Shaping a minibinder against a DUF2169 domain-containing protein

A tryptophan on a helix, with a tyrosine and a loop proline nearby, is the landmark of this site on a DUF2169 domain-containing protein from Myxococcota. The site also takes in a largely nonpolar strand and several loops bearing charged side chains.

The target sequence, possibly one domain of the protein, is: MSQPPLDNKTDFAAHPQLLVDRDGEQLVTIVKASFELQDDGSLELAPPERTRGVRLADLPWEEKKPESVAYPADVCLFKPATDVIFVATAYAPNGKAVPSFDVRVEVGPLKKSLVVFGKRLWVDKGAALTAPAPIEQIDMRYDHAWGGRDDDDPAAPLEEPRNPIGTGVTRAPASLTHQPAPAIEDPSYPIRTAKTAPPPAGIGAVGRHWEPRRGYAGTYDAAWRENRAPLLPEDFDHRFNLCASPGLIADPPLAGGEPVRALNLTPEGALSFELPKVQVEIEFHVKDRAPVAFAPHLDTVLVDLYATGPQKPVAVEMVWRAHVKAPRRMKDARVIVRERGRA

The starting binder, 92 residues long, is: MEDIYEKVDEALEKIRKLFKNTDSDDEEDEEIFEKLEALFEEFLDEMGDEVSEELRRLFEEIAKQRESMSFDFFVVLHEFYQIFLSIKQYFD

Predicted complex (target, then binder):
Amino acid sequence: MSQPPLDNKTDFAAHPQLLVDRDGEQLVTIVKASFELQDDGSLELAPPERTRGVRLADLPWEEKKPESVAYPADVCLFKPATDVIFVATAYAPNGKAVPSFDVRVEVGPLKKSLVVFGKRLWVDKGAALTAPAPIEQIDMRYDHAWGGRDDDDPAAPLEEPRNPIGTGVTRAPASLTHQPAPAIEDPSYPIRTAKTAPPPAGIGAVGRHWEPRRGYAGTYDAAWRENRAPLLPEDFDHRFNLCASPGLIADPPLAGGEPVRALNLTPEGALSFELPKVQVEIEFHVKDRAPVAFAPHLDTVLVDLYATGPQKPVAVEMVWRAHVKAPRRMKDARVIVRERGRA
Amino acid sequence: MEDIYEKVDEALEKIRKLFKNTDSDDEEDEEIFEKLEALFEEFLDEMGDEVSEELRRLFEEIAKQRESMSFDFFVVLHEFYQIFLSIKQYFD
Repeated sequence: MSQPPLDNKTDFAAHPQLLVDRDGEQLVTIVKASFELQDDGSLELAPPERTRGVRLADLPWEEKKPESVAYPADVCLFKPATDVIFVATAYAPNGKAVPSFDVRVEVGPLKKSLVVFGKRLWVDKGAALTAPAPIEQIDMRYDHAWGGRDDDDPAAPLEEPRNPIGTGVTRAPASLTHQPAPAIEDPSYPIRTAKTAPPPAGIGAVGRHWEPRRGYAGTYDAAWRENRAPLLPEDFDHRFNLCASPGLIADPPLAGGEPVRALNLTPEGALSFELPKVQVEIEFHVKDRAPVAFAPHLDTVLVDLYATGPQKPVAVEMVWRAHVKAPRRMKDARVIVRERGRA
Repeated sequence: MEDIYEKVDEALEKIRKLFKNTDSDDEEDEEIFEKLEALFEEFLDEMGDEVSEELRRLFEEIAKQRESMSFDFFVVLHEFYQIFLSIKQYFD
């Protein structure tokens, strides 16, 4: 591998990566700590066989539907806040199928509530819904939320840009008769008819080409093409790299130590723990430059509640990153990663 | 190994030239994407399993954007540029 030499003095994963941004080619180093919830409620580092690497690409819920993301990629130059992402199945309370139930997540100052409904069908040409059937569990993925597309008429296609993989979007509400309605709602924006068009509801990752992320990518016009390509546009906004659901982005960033609570995202119903307090230092040595060290903010917290059991405990990913102007050659750089504290 | 460097450098240079091209013909744009996809698949066949599998997923994610109603040729082209640049660092 021609990547720069990496002196990783931590038990965390670390990955140097070459990226292009607004100002030129950059060398980013991404550091990920993997923690697992213990029976006593504490978080401990994952053992070597379950240590999670830096993800280069999104990992979908299903291979055949790559736009339905479960675990987002970690690679980007900079996140200006903390992304908080849940990968989870929701479970009805007390193990009993019910027509609907609440889901709630809290991470420090961030709080979000959703409602899960059992199967409902559109009736009255999309003007009403059947009563929900009992439901025991559902994966918390954007496929089950408001959204989708209607491209039956290629001259007049329709799409929910905030969630093109969801359910409910149509140019012809009558065509929805006896079709499933979205299962996941924001309780502040209940779905009543096919024309309600609420904000899509979720707790996981949103797609890189969905709004609002797409809007932060900047303007790729003739002037950019002539004067700037292959650099990012001058109006590129690093908020493009934030992939958490609305309401789950912490600004100012989380510091570690925050309480995490989840309701109806485990078979037991309630989950509570505290994020570890971890400080990471990333130091760059590049030929013909003075060494530079960074103490970056925590920019990603991923809470993995999916398919948990004795061989897959509840896990938490924590990510930090720093970057410098790229070296002319990768071997002209050396990166040192250190842990400066853990409580 | 040298063949991989040459192919990646050629892909990066093709993409740089496409950014400078003022022709906005949609049919030519689609042909260009097809050529980039073919080159990428050839490259994946030459890489190791673990790295190629993650890059294949990234490529599929970006290629799916072509089906989006908000499709923007140069946004997607820039994302392909980033993939080929990232491949290059492994063979520098």

All structures and binding outcomes here are computed predictions, and none has been checked by experiment. Each trial makes swaps in the template, the best binder so far, and is judged against it.

Trial 1 makes E54M+E61R, and the takeaway is that predicted binding deteriorates sharply. Both positions lie on binder helix 3. Glu54 hydrogen-bonds to the backbone of target Leu56, while binder Glu61 forms a salt bridge with target Arg208, despite lying near the target's like-charged Asp58. The variant cannot be placed reliably, so any explanation is inference: methionine cannot replace that hydrogen bond, and arginine may repel Arg208.

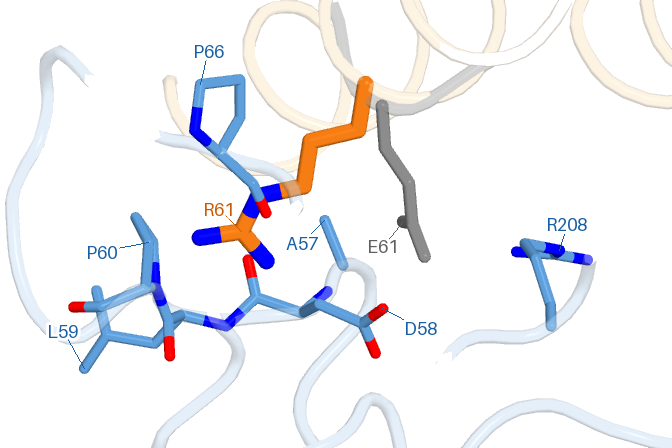
E61R laid onto the template's pose near target Asp58 and Arg208, with the old side chain gray, the new one orange and target residues blue. These views use one predicted model apiece and draw its polar contacts as dashes; only those that persist from model to model count as bonds in the text.

Following F19M+Y90L in trial 2, predicted binding is essentially unaltered. On binder helix 1, methionine rests against target Trp224, Ala229 and Pro230 just as phenylalanine does. On helix 4, Leu90 only grazes the target's N-terminus, giving up a backbone hydrogen bond, while binder Ser86 gains a hydrogen bond to target Gln17. These changes may offset each other, and the template stays.

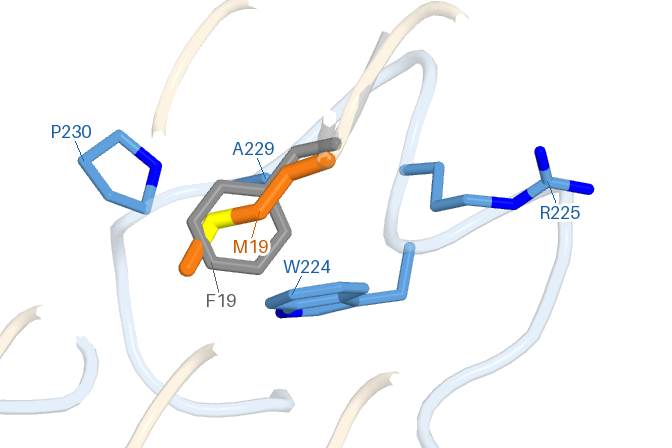
F19M beside target Trp224, Ala229 and Pro230.

Trial 3 examines E54D+Y81H, and modelled binding is greatly diminished. No dependable pose emerges. Aspartate keeps the charge but is one carbon shorter, so it may not reach the backbone of target Leu56. On binder helix 4, histidine offers less nonpolar surface than Tyr81, which leans on target Val20 and Pro230.

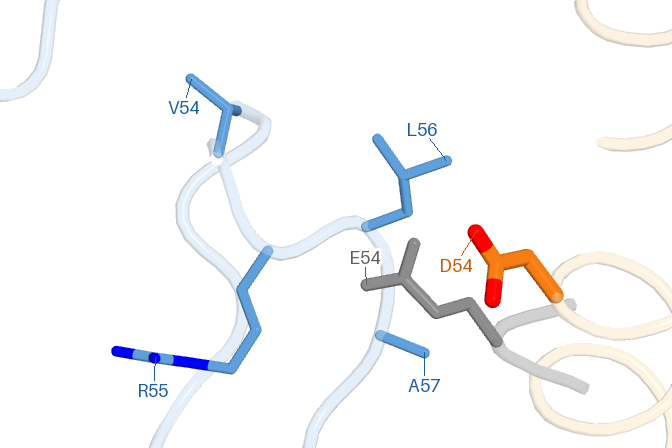
E54D beside target Arg55, Leu56 and Ala57.

For V51A+D92H in trial 4, the takeaway is that predicted binding deteriorates. Binder Val51, on helix 3, only brushes target Met1, whereas the binder's terminal Asp92 hydrogen-bonds to the backbone of target Met330. Losing that bond is a plausible cost, but the variant's placement is uncertain and the alanine could also contribute.

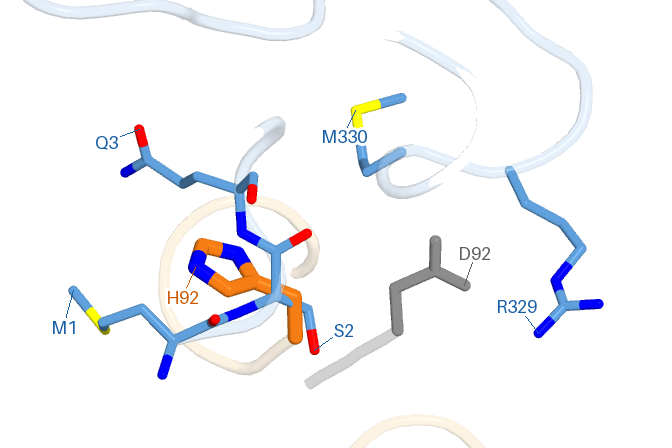
D92H laid onto the template's pose near target Gln3, Arg329 and Met330.

Following E54M+S70D in trial 5, expected binding is reduced. Binder Met54 still touches target Leu56 but loses the hydrogen bond. In the loop before helix 4, binder Asp70 replaces a scarcely engaged serine and forms a salt bridge with target Arg214, yet also sits near target Glu159. The lost bond and the repulsion may together outweigh the new attraction.

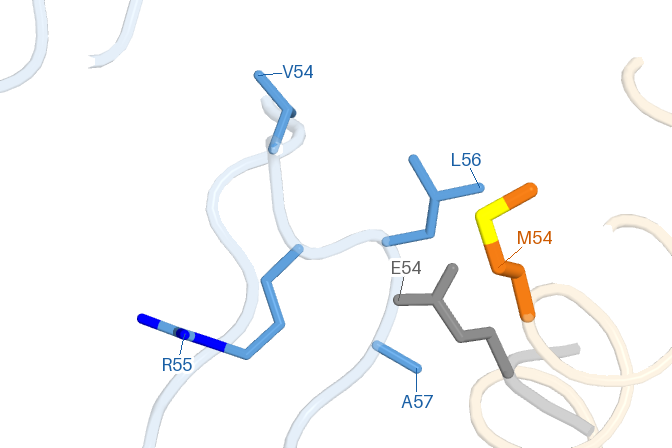
E54M beside target Val54, Leu56 and Ala57.

Trial 6 examines R57V+D92I, which greatly diminishes predicted binding. In the template, Arg57 reaches from helix 3 to target Leu59, and binder Asp92 holds the backbone of target Met330. The variant has no trustworthy pose, but valine is probably too short for the first job, and isoleucine's side chain cannot do the second.

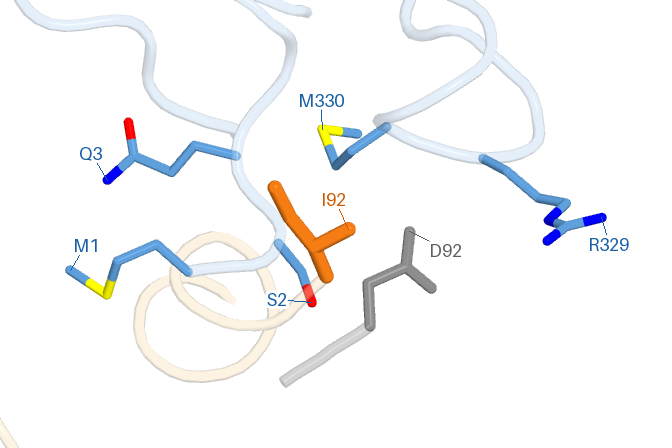
D92I laid onto the template's pose near target Arg329 and Met330.

With L58W+Y81I in trial 7, modelled binding deteriorates steeply. Binder Leu58, on helix 3, fits against target Ala57, where tryptophan may be too bulky. Isoleucine also removes the binder ring that covers target Val20 and Pro230. Without a reliable pose, both explanations remain tentative.

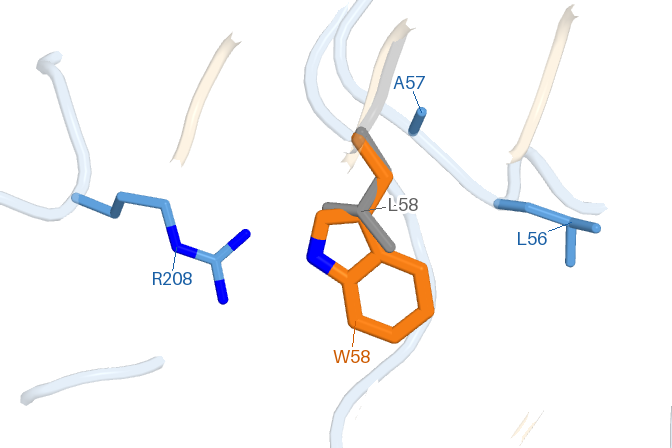
L58W laid onto the template's pose near target Leu56, Ala57 and Arg208.

Following E54V+Y81W in trial 8, predicted binding is much reduced. Again the binder finds no clear placement. Valine's side chain cannot hydrogen-bond to target Leu56, and tryptophan, though still aromatic, may fit poorly by target Val20 and Pro230.

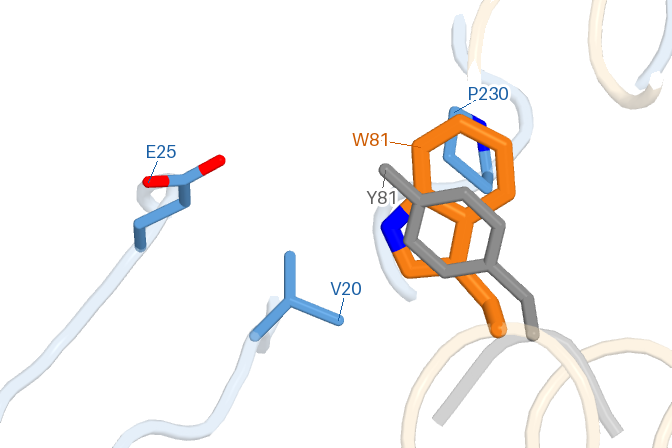
Y81W beside target Val20, Glu25 and Pro230.

Trial 9 examines T22L+S86M, and predicted binding is greatly enhanced. On binder helix 4, Met86 lies against target Gln17, which serine hardly reaches. Binder Leu22, in a loop, only skims target Arg225, as threonine does. Elsewhere, binder Arg16 meets target Pro230, the backbone of binder Ser70 hydrogen-bonds to target Arg214, and binder Glu79 settles against target His209, although binder Tyr81 leaves target Val20. Methionine's longer reach is an appealing explanation, but neither swap is tested alone. Both enter the template.

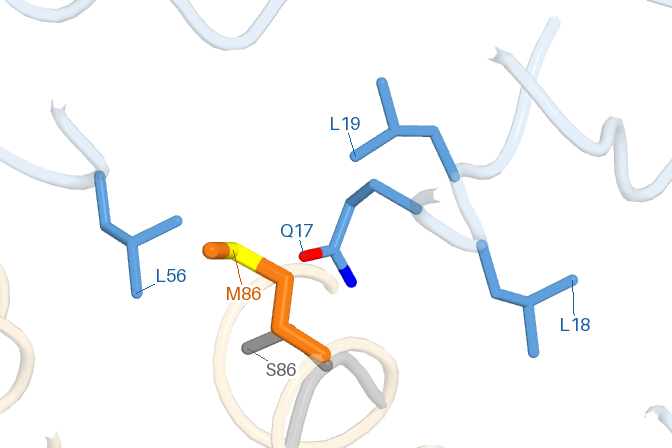
S86M beside target Gln17, Leu18 and Leu19.

The takeaway for E54L+R57M in trial 10 is that expected binding deteriorates sharply. The pose is unresolved. Nonpolar side chains might seem suited to target Leu56 and Leu59, but even a greasy stretch has a polar backbone, and leucine cannot bond to it as binder Glu54 does.

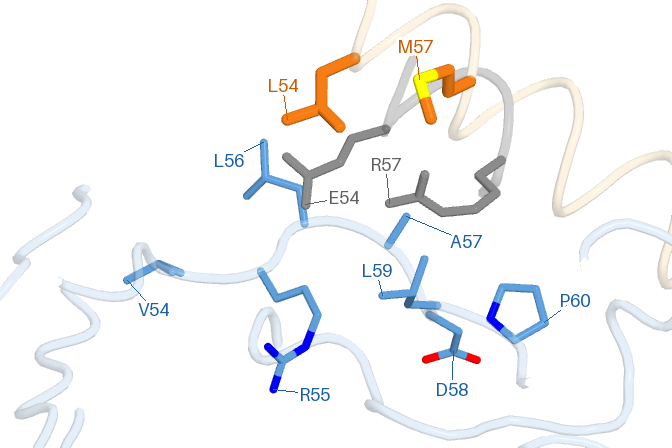
E54L+R57M beside target Leu56, Asp58 and Leu59.

Following E54L+M69V in trial 11, modelled binding is greatly reduced. Binder Leu54 touches target Leu56 without the hydrogen bond. In the binder loop, Val69 keeps target Pro157 and Glu159, adding a backbone hydrogen bond to the latter, but loses methionine's contacts with target Arg149, Asp151 and Leu158. Binder His78 also parts from target Tyr220 and Trp224. Some contacts form elsewhere, but apparently do not compensate.

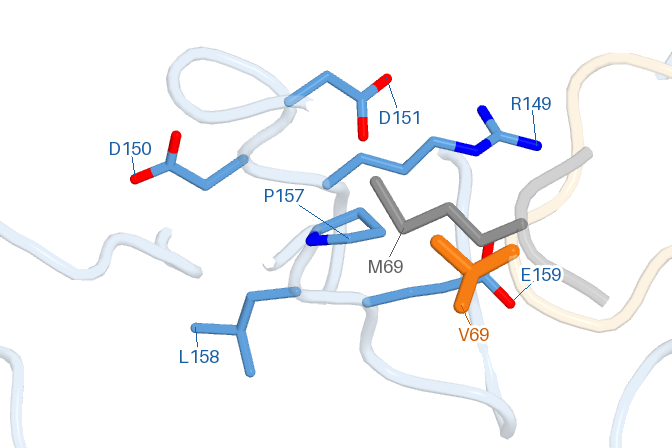
M69V beside target Arg149, Pro157 and Glu159.

Trial 12 examines L58I+F74E, and predicted binding is strongly diminished. Both new side chains touch more of the target: Ile58 adds target Leu56, and Glu74, on helix 4, adds target Tyr220 and Trp224. However, placing a carboxylate against aromatic rings probably strips away water with little in return. Binder His78 also loses its packing against target Pro230. Counting neighbours says little about whether they suit each other.

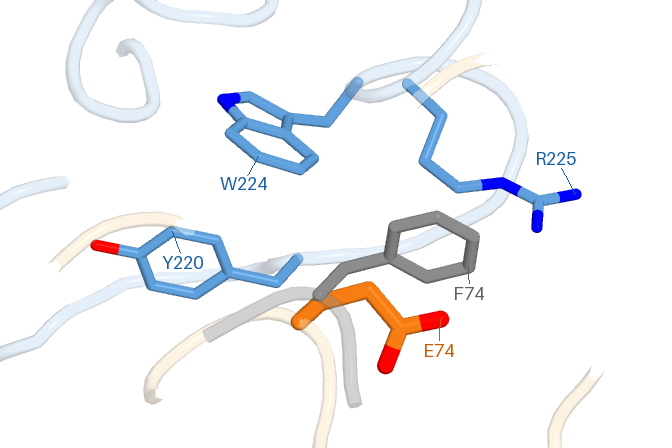
F74E beside target Tyr220, Trp224 and Arg225.

For E54L+R57N in trial 13, computed binding deteriorates severely. There is no reliable pose to inspect. Leucine again removes the group that bonds to target Leu56, and asparagine, short and less comfortable in a helix, may not reach target Leu59.

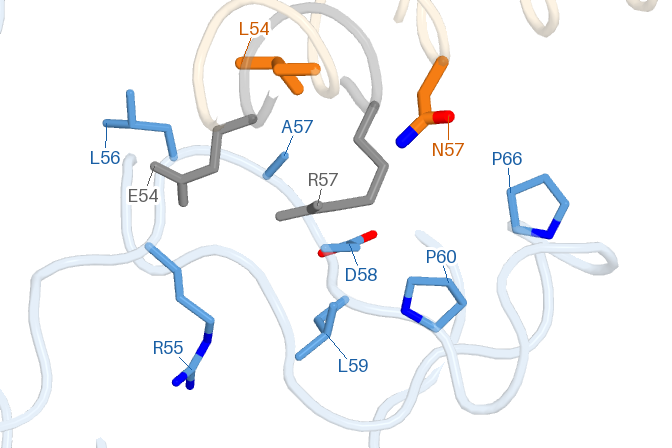
E54L+R57N laid onto the template's pose near target Leu56, Asp58 and Leu59.

Following L58Y+Y81I in trial 14, predicted binding is much reduced. As in trial 7, the placement is uncertain, with a larger ring introduced by target Ala57 and a ring removed by target Pro230. Crowding, lost packing or both could be responsible.

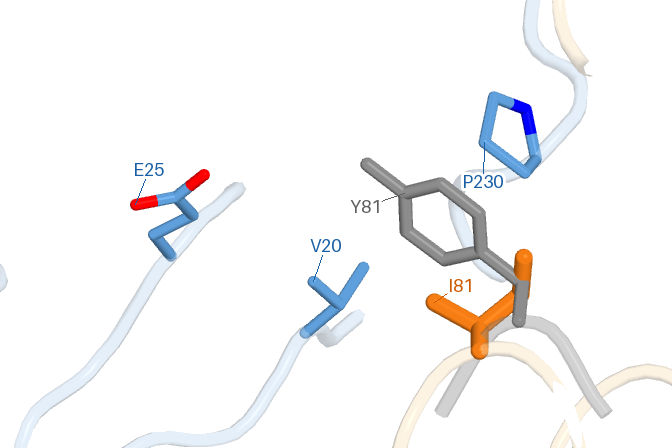
Y81I beside target Val20, Glu25 and Pro230.

Trial 15 examines M69P+V75Y, and modelled binding is enhanced. On binder helix 4, Val75 rests only on target Tyr220. Tyrosine keeps that contact, extends to target His209, Arg214 and Ala217, and hydrogen-bonds to His209. Binder Pro69 covers less than methionine, retaining target Pro157 and Glu159, but may stiffen the loop. Nearby, binder Glu67 and Ser68 gain hydrogen bonds to target Arg149 and Glu159, respectively, and binder Asp72 regains its starting salt bridge with target Arg214, while binder Gln65 and Ser70 lose hydrogen bonds. Better filling and a firmer loop could both help, and both swaps enter the template.

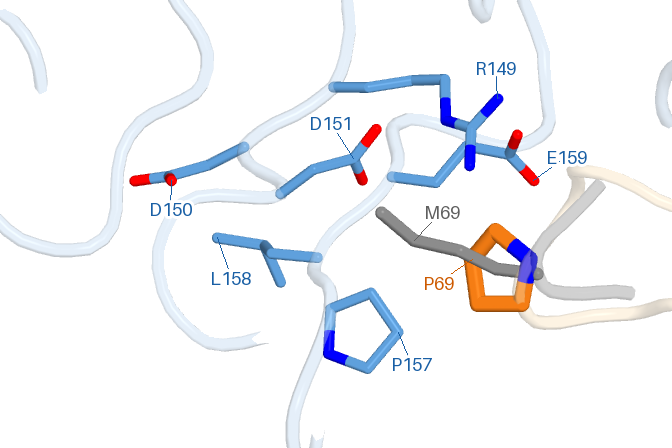
M69P beside target Arg149, Pro157 and Glu159.

The takeaway for D72F+L85W in trial 16 is that predicted binding deteriorates sharply. Binder Phe72 trades the salt bridge with target Arg214 for contact with target Tyr220, and binder Tyr75 loses its hydrogen bond to target His209. On helix 4, Trp85 keeps leucine's partners and adds a hydrogen bond to the backbone of target Leu19. The lost polar pairings are a likely cost, though tryptophan's bulk cannot be excluded.

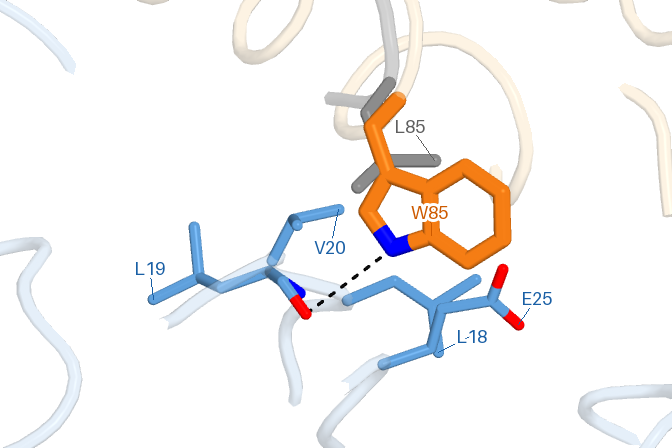
L85W beside target Leu18, Leu19, Val20 and Glu25.

The best design overall carries T22L+M69P+V75Y+S86M. Its interface is confidently modelled, and it is predicted to bind far better than the start.

Its sequence is: MEDIYEKVDEALEKIRKLFKNLDSDDEEDEEIFEKLEALFEEFLDEMGDEVSEELRRLFEEIAKQRESPSFDFFYVLHEFYQIFLMIKQYFD

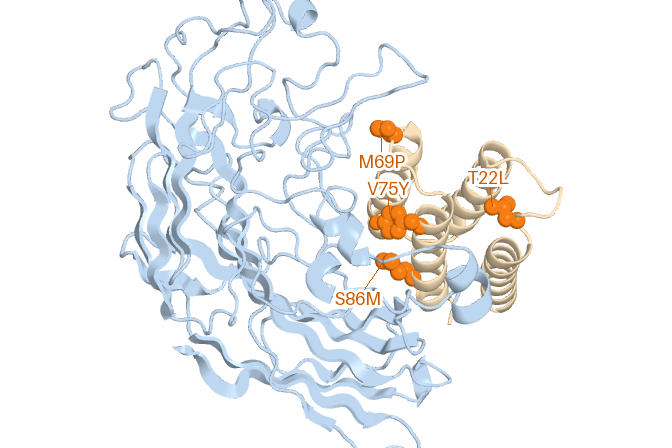
The final complex, with the target pale blue, the binder pale orange and side chains that differ from the start as orange spheres.

The predictions favor a binder whose helix 4 carries much of the interface. Binder Phe74 and His78, helped by Phe19 from helix 1, present rings to the patch around target Trp224, and methionine appears tolerated at position 19. Binder Tyr81, Leu85 and Met86 lay nonpolar surface along the target strand from Gln17 to Val20, while binder Gln82 and Gln89 hydrogen-bond to its backbone. Near target Arg208, His209 and Arg214, the favored binder offers acids at 72 and 79 and a hydrogen-bonding aromatic at 75, with proline at 69 in the preceding loop.

On binder helix 3, the predictions favor glutamate at 54 and 61, a long arginine at 57 and a modest leucine at 58. They argue against trading hydrogen bonds or salt bridges for nonpolar contact, enlarging binder position 58, putting an acid at 74, or replacing Tyr81. Since every swap comes paired with another, each of these single-position preferences remains an inference.